A glutamate on one of the target's helices marks this site, flanked by an arginine and a methionine, with a loop and a stretch of strands nearby. The target is an HTH arsR-type domain-containing protein from Micrococcales.

Here is its sequence: MDTVRIVDLTAIFAALANPKRRRILASLREPERHYQPNPGIDMREMGVCVSQVSAHLGVSAATASQFLAQLRDVGLLTSQRIGKFTYYQRNDQQVQAVADAVQSSI

Our starting binder was this antibody Fv: VH: QVQLVESGPGRVKPSQTLSLTCTVSGDSISSVNTKWNWIRQPAGKELEWIGRINYKGITHYNPSLKSRVTISVDRSKNEFSLTLNSVTAADTAVYFCGRAAIINKIDYWGQGTLVTVSS VL: AIQMTQSPSTLSASVGDRVTITCRASQDFKFFRAWYQQKPGKAPKLLIYDASDLQSGVPTRFSGSGSGTEFTLTISSLQPDDFASYYCQQASILSTFGRGTKVEIK

Predicted starting complex, target first:
Amino acid sequence: MDTVRIVDLTAIFAALANPKRRRILASLREPERHYQPNPGIDMREMGVCVSQVSAHLGVSAATASQFLAQLRDVGLLTSQRIGKFTYYQRNDQQVQAVADAVQSSI
Amino acid sequence: QVQLVESGPGRVKPSQTLSLTCTVSGDSISSVNTKWNWIRQPAGKELEWIGRINYKGITHYNPSLKSRVTISVDRSKNEFSLTLNSVTAADTAVYFCGRAAIINKIDYWGQGTLVTVSS
Amino acid sequence: AIQMTQSPSTLSASVGDRVTITCRASQDFKFFRAWYQQKPGKAPKLLIYDASDLQSGVPTRFSGSGSGTEFTLTISSLQPDDFASYYCQQASILSTFGRGTKVEIK
């Protein structure tokens, strides 16, 4: 399934207006350096789940879930379901599209 | 409609390199969360997973083959490829390519191509 | 290394029979499990994923279940189209197929 490529800069800036949400996005460049892997999962390939982000940031599961949803809703993360868990990855194409839009429109 | 088609030589001599290409249509090999697999099956025997490469270029290989196998992508041609070095008769099999869109289960398969290793 | 044991290797059955095929894995990665059907000269077809979820277009007479390191494929009432070989798979970081079960007409 292709990634949504629509760039709404106002929504993007709102999603990034939190240092912890930016830290999630940055950490997912190299998740193996920031997160403890779950058994049977390569985080470079599959990403991280809510509990891993909760532990990494020191926030509640509800807060971590909200942060991940906010980043996904603007396309900066993609997700996939594995059983009952949702795993999130950085969307490098969307991050690049945002960078290009900032450079050309601001 | 997603389609995968294997191509390559049907015969390879012992000690040489087996090279196959899977051409993908109806989907992009760069599509998010996709994984592109090679699997083989000797006549009358079990399926053997060879390895995969995901949309970001991350690879994983069957440990029994890892020293001889390389899987790569050509994004401009929408293809992914298998290279298996130093083949023997034990490498004779039907070779399949396959797509996994969720986790590592394969929902689309090519029709398979027979590769025979013989003198 | 993940070890997979699939039984039986061959099964003779009649149309209408209930058929059960079993796999045992050396580790419990339940949500990374799948079942495939393969007919002679054809590529395998995915039937069951995530242990018990039915792939789109697969008849409801097929079901998957399991606990711990053991998981099963059941065909509730065997049909003529179901005479084929069946393979289990555990596909975490590495993927392993069972040795297959050939379901033959009695």

Every structure and binding effect here was computed, not measured. Numbering runs sequentially along each chain, without an antibody scheme. I'll call binder residues heavy or light; all others belong to the target.

At the start, that glutamate, Glu45, formed a salt bridge with heavy Arg52. Heavy Asn33 and heavy Tyr55 hydrogen-bonded to Gln89, while the light chain covered the loop from Pro39 to Asp42. A script then made replacements, always in the best design so far, which I'll call the template.

## Candidate 1

For heavy K35R/I106L, the computation gave tighter binding, so this became the template. In CDR-H1, heavy Lys35 had simply rested against Glu45 and Met46. Arginine, longer and richer in hydrogen-bond donors, made a salt bridge with Glu45 and bonded to its backbone and to Gln80. Heavy position 106 had no lasting contact either way, so arginine is the likelier cause, though it wasn't tested alone.

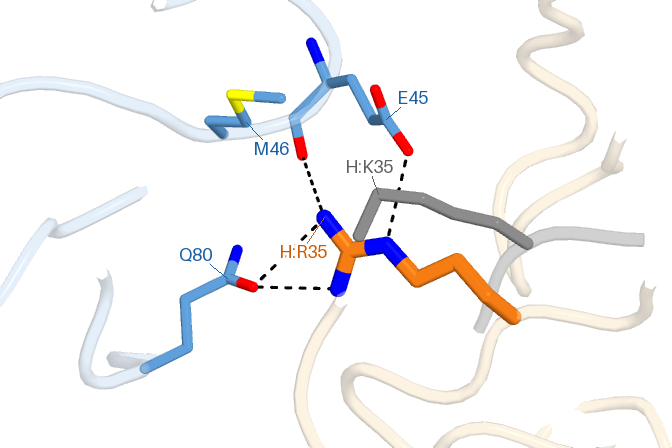
Heavy K35R with Glu45, Met46 and Gln80, showing the old side chain in gray, the new in orange and target residues in blue. Each close-up shows one of several predicted models, with close polar atoms joined by dashes; the description keeps to bonds found in a majority of the models.

## Candidate 2

Judged against that template, heavy K56R/I102Q/N104F conferred improved predicted binding, and all three were carried forward. In CDR-H2, heavy Lys56 had only grazed the target; arginine reached the backbones of Leu28 and Arg29 and paired with Asp92, despite Arg90's positive charge nearby. In CDR-H3, heavy Phe104 added a hydrophobic contact with Met46, and heavy Gln102 brushed Gln80. The credit may be shared.

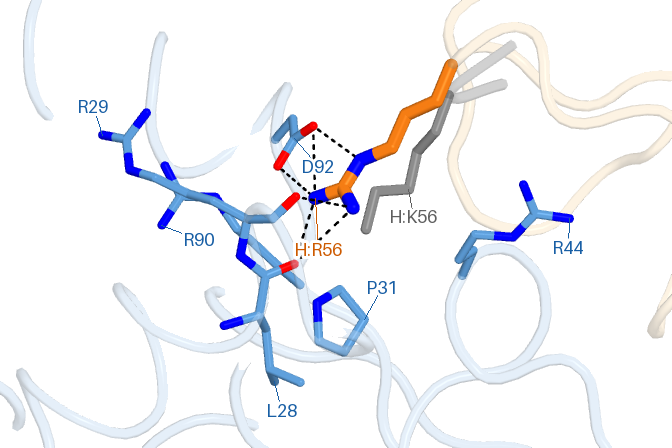
Heavy K56R with Leu28, Arg29, Arg90 and Asp92, the old binder laid onto the new pose.

## Candidate 3

Heavy S31A/Y55D/H60Y led to a predicted loss of affinity. Heavy Tyr55 had been hydrogen-bonding to Asp92 and the Arg90 backbone. Aspartate lost those bonds, plausibly because it is short and shares Asp92's charge. Heavy Tyr60 kept a bond to Asp42 and heavy Ala31 stayed peripheral, but the pose shifted, which complicates the blame.

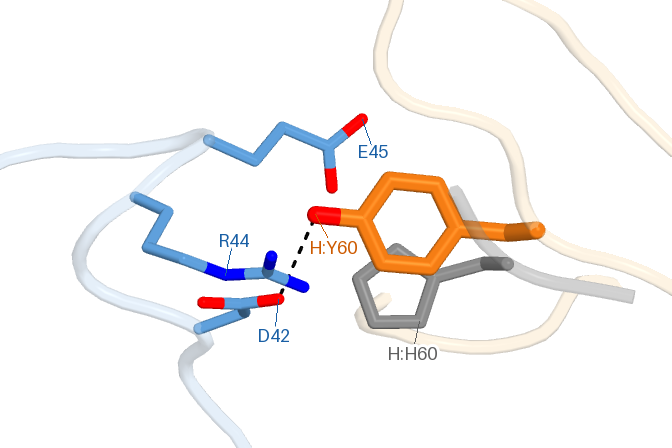
Heavy H60Y with Asp42, Arg44 and Glu45.

## Candidate 4

What heavy S31H/Y55I/I58L did, basically, was reduce modelled binding. Heavy Ile55, lacking tyrosine's reach and hydroxyl, let go of Arg90 and Asp92. Heavy His31 settled against Asp2 and Thr3, but neighbouring heavy Val32 lost Thr3, Thr78 and Asn91. Heavy Leu58 lay on Arg44 and Glu45, as isoleucine had.

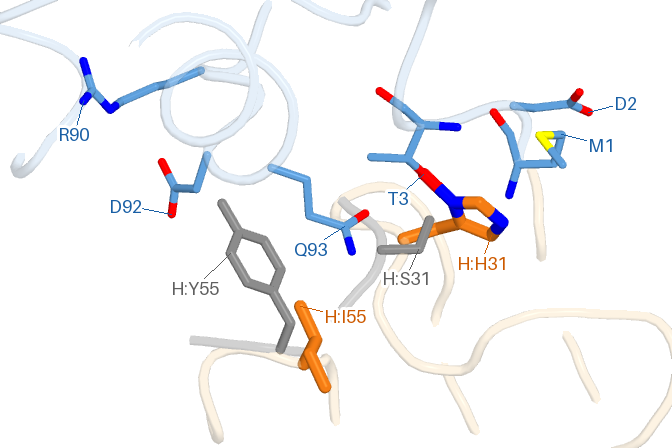
Heavy S31H/Y55I with Asp2, Thr3, Arg90 and Asp92.

## Candidate 5

With heavy N33T/R35W in place, predicted binding fell sharply. The model couldn't place this binder reliably, so we can only discuss what was removed: heavy Asn33 had bonded to Thr78, and heavy Arg35 to Glu45 and Gln89. A bulky, neutral tryptophan cannot supply a salt bridge, which may be part of the explanation.

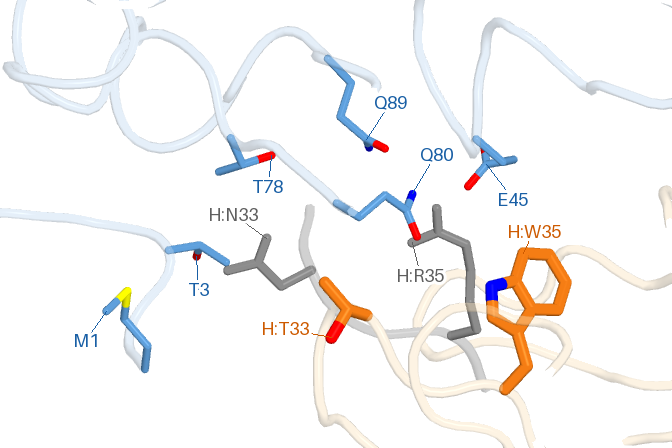
Heavy N33T/R35W with Thr3, Glu45, Thr78 and Gln89.

## Candidate 6

When heavy S31T/R35L and light F31Y were introduced, computed binding weakened. Heavy Leu35 still touched Glu45, but without arginine's charge pairing or hydrogen bonds, which I suspect was the main cost. Heavy Thr31 met Met1, and light Tyr31, in CDR-L1, bonded to the Pro39 backbone; their separate effects are unknown.

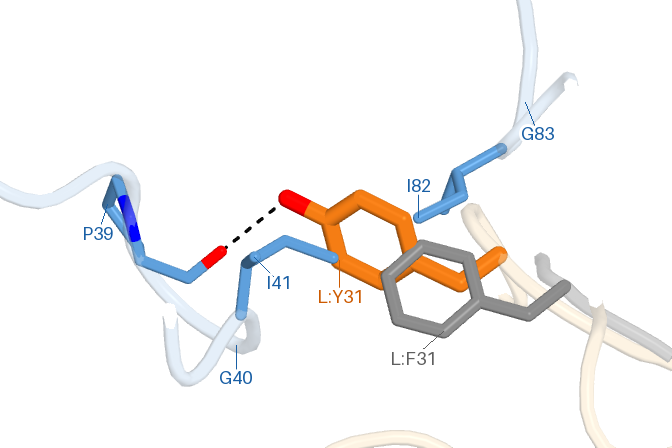
Light F31Y with Pro39, Gly40, Ile41 and Ile82.

## Candidate 7

The computed result for heavy S31A/Q102I with light K30S was weaker binding. Heavy Ile102 gave up a faint contact with Gln80, heavy Ala31 remained marginal, and light position 30 stayed clear of the target. Elsewhere, heavy Val32 lost Gln89 and Asn91 while new hydrogen bonds appeared. The contacts don't clearly explain this one.

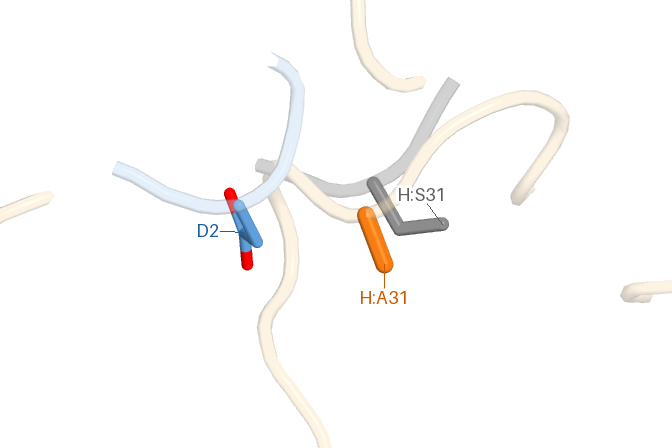
Heavy S31A with Asp2, the old binder laid onto the new pose.

## Candidate 8

Compared with the template, heavy R52P/I103V with light F31Y showed diminished predicted binding. Proline erased heavy Arg52's salt bridge with Glu45 and may also have strained CDR-H2. The smaller heavy Val103 kept Met46 but lost Ile82. Light Tyr31 bonded to the backbones of Pro39 and Gly83, apparently without making up the difference.

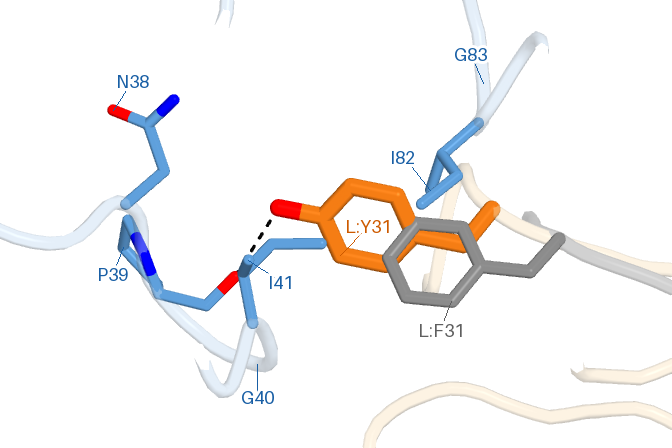
Light F31Y with Pro39, Ile41, Ile82 and Gly83.

## Candidate 9

Heavy N33M/R52H/Y55K brought a large predicted loss of affinity. No trustworthy arrangement of the complex emerged. The original side chains had made polar contacts with Thr78, Glu45 and Asp92, respectively, and disturbing them together was perhaps too much. Histidine, shorter and mostly neutral, is generally a poor stand-in for arginine.

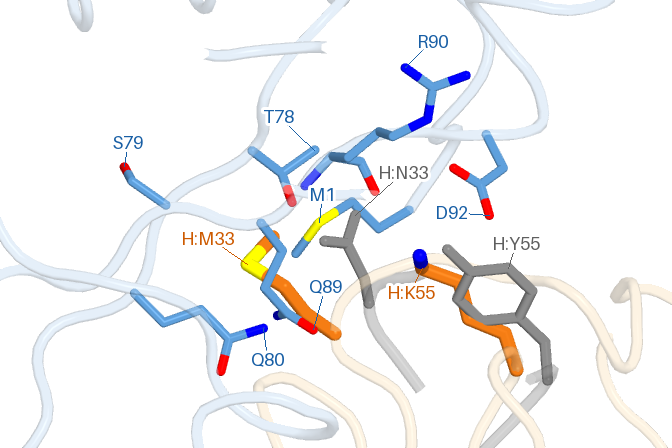
Heavy N33M/Y55K with Thr78, Gln89, Arg90 and Asp92, the candidate laid onto the template's pose.

## Candidate 10

What heavy H60N and light F31M/I93E did was greatly reduce modelled binding. Heavy Asn60 preserved the bonds to Asp42 and Glu45. Light Met31 gained Met46 but lost the aromatic ring's contacts with Gly40 and Gly83. In CDR-L3, light Glu93 made a backbone bond to Gly40 yet sat against Asp42, so repulsion between acids is a reasonable suspect.

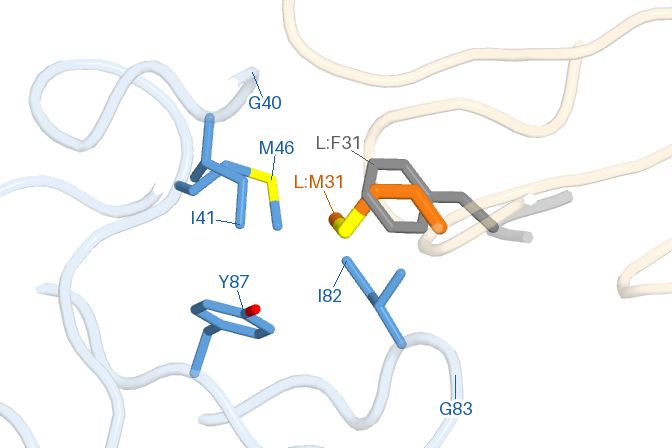
Light F31M with Gly40, Ile41, Met46, Ile82 and Gly83.

## Candidate 11

With heavy Y55R/R56K and light I93V in place, expected binding fell. Heavy Arg55 engaged Thr3 and Gln93 instead of Arg90 and Asp92. Heavy Lys56 only skimmed Asp92 and lost the bonds to Leu28 and Arg29, suggesting that charge alone doesn't reproduce arginine's fit. Light Val93 retained the contact with Gly40.

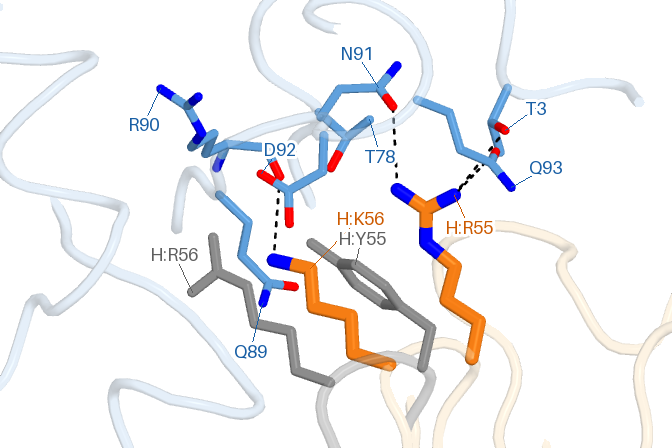
Heavy Y55R/R56K with Thr3, Arg90, Asp92 and Gln93.

## Candidate 12

When heavy S31Q/N33H/R52W went into the template, predicted binding was much weakened. Heavy Trp52 lay against Glu45 but offered no salt bridge. Heavy Gln31 reached Met1, and heavy His33 bonded to Thr78 and Gln89, yet between them heavy Val32 lost Thr78, Gln89 and Asn91. Both the missing charge and the lost packing could matter.

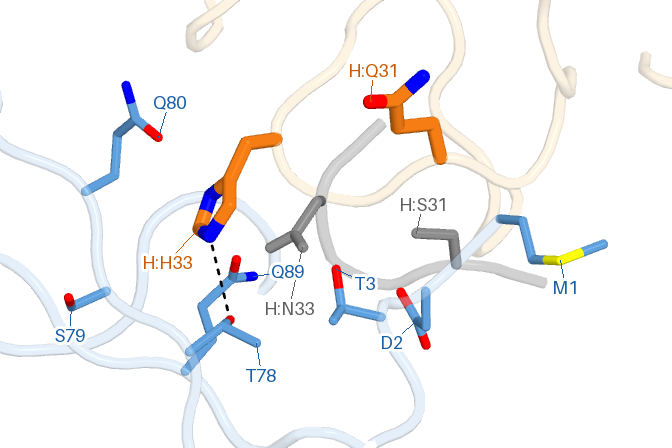
Heavy S31Q/N33H with Met1, Thr78, Gln80 and Gln89.

## Candidate 13

For light K30V/F31Y/S92G, the computation gave tighter binding, making this the new template. Light Tyr31 kept phenylalanine's contacts with Gly40, Ile41, Ile82 and Gly83 and added a hydrogen bond to the Gly40 backbone. Light Val30 stayed off the target, and light Gly92 grazed Met46 as serine had. Across the interface, heavy Gln102 and heavy Ile103 engaged Gln80. It's tempting to credit tyrosine, but it also appeared in two weaker candidates and was never tested alone.

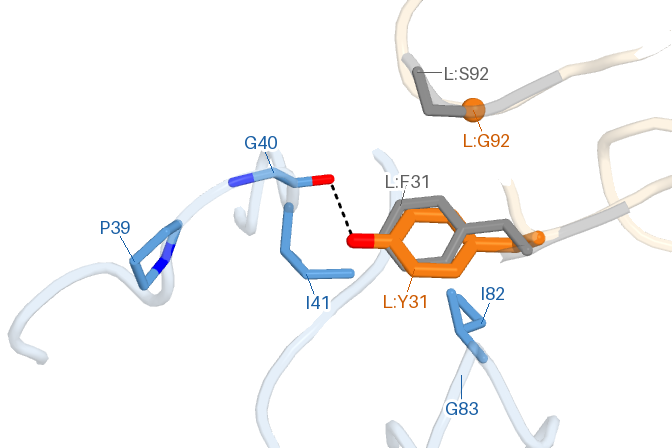
Light F31Y/S92G with Gly40, Ile41, Ile82 and Gly83.

## Candidate 14

Judged against this new template, heavy S28I with light Y31H conferred diminished predicted binding. Light His31 kept the Gly40 hydrogen bond but no longer nestled against Gly40 or Gly83, hinting that the larger ring mattered. Heavy Ile28 lost serine's glancing contact with Gln93.

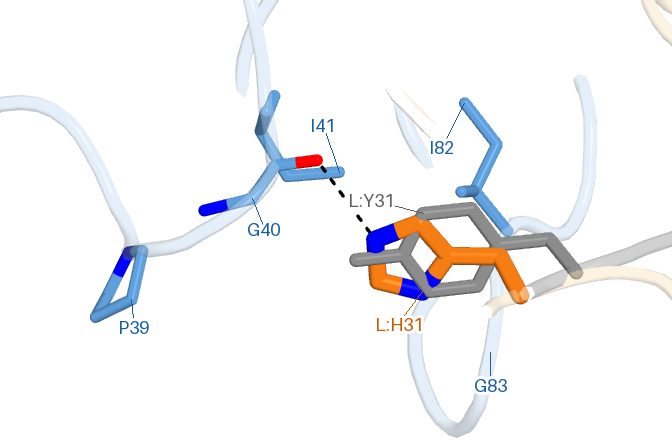
Light Y31H with Gly40, Ile41, Ile82 and Gly83.

## Candidate 15

Heavy S28R/S31R/F104L led to a large predicted loss of affinity. Heavy Leu104 left Met46, whose sulfur-containing side chain generally suits an aromatic partner. Heavy Arg31 leaned on Thr3, heavy Arg28 found no stable partner, and heavy Tyr55 lost its bond to Asp92. Any of these changes could have contributed.

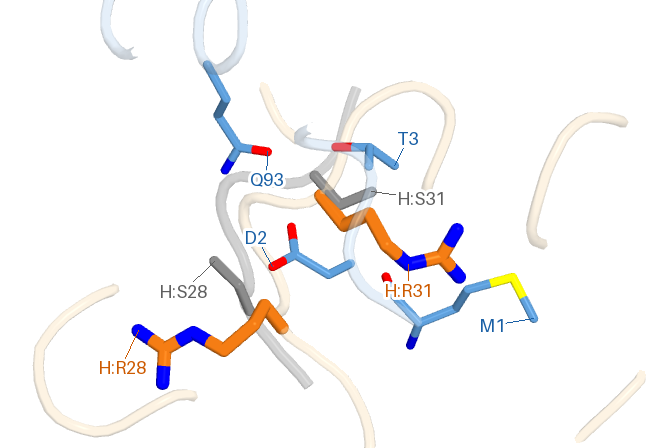
Heavy S28R/S31R with Met1, Asp2, Thr3 and Gln93.

## The design and its lessons

So the best design was candidate 13, carrying heavy K35R/K56R/I102Q/N104F/I106L and light K30V/F31Y/S92G. It was predicted to bind far better than the start, with a confidently modelled interface.

Here is its sequence: VH: QVQLVESGPGRVKPSQTLSLTCTVSGDSISSVNTRWNWIRQPAGKELEWIGRINYRGITHYNPSLKSRVTISVDRSKNEFSLTLNSVTAADTAVYFCGRAAQIFKLDYWGQGTLVTVSS VL: AIQMTQSPSTLSASVGDRVTITCRASQDFVYFRAWYQQKPGKAPKLLIYDASDLQSGVPTRFSGSGSGTEFTLTISSLQPDDFASYYCQQAGILSTFGRGTKVEIK

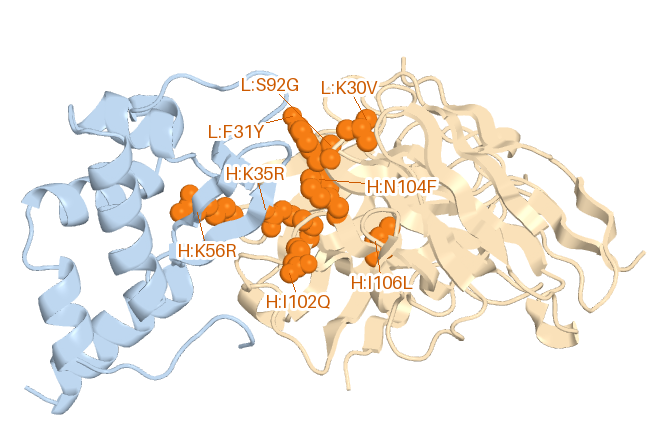
The whole final complex, target in pale blue and binder in pale orange, with side chains that differ from the start as orange spheres.

What does this target want? The predictions favored arginines at heavy 35 and 52 to pair with Glu45, and another at heavy 56 to reach Asp92 and the backbones of Leu28 and Arg29. They favored aromatic rings too: heavy Tyr55 at Asp92, heavy Phe104 on Met46, and light Tyr31 between Gly40 and Ile82. Compact heavy Val32 and heavy Asn33 covered Thr3 and Thr78.

Because replacements always came in groups, the warnings are inferences. The predictions argued against removing those arginines, trading away those rings, or putting an acid beside Asp42 or Asp92. Every candidate that replaced heavy Ser31 also fared worse, so they favored leaving that small residue alone.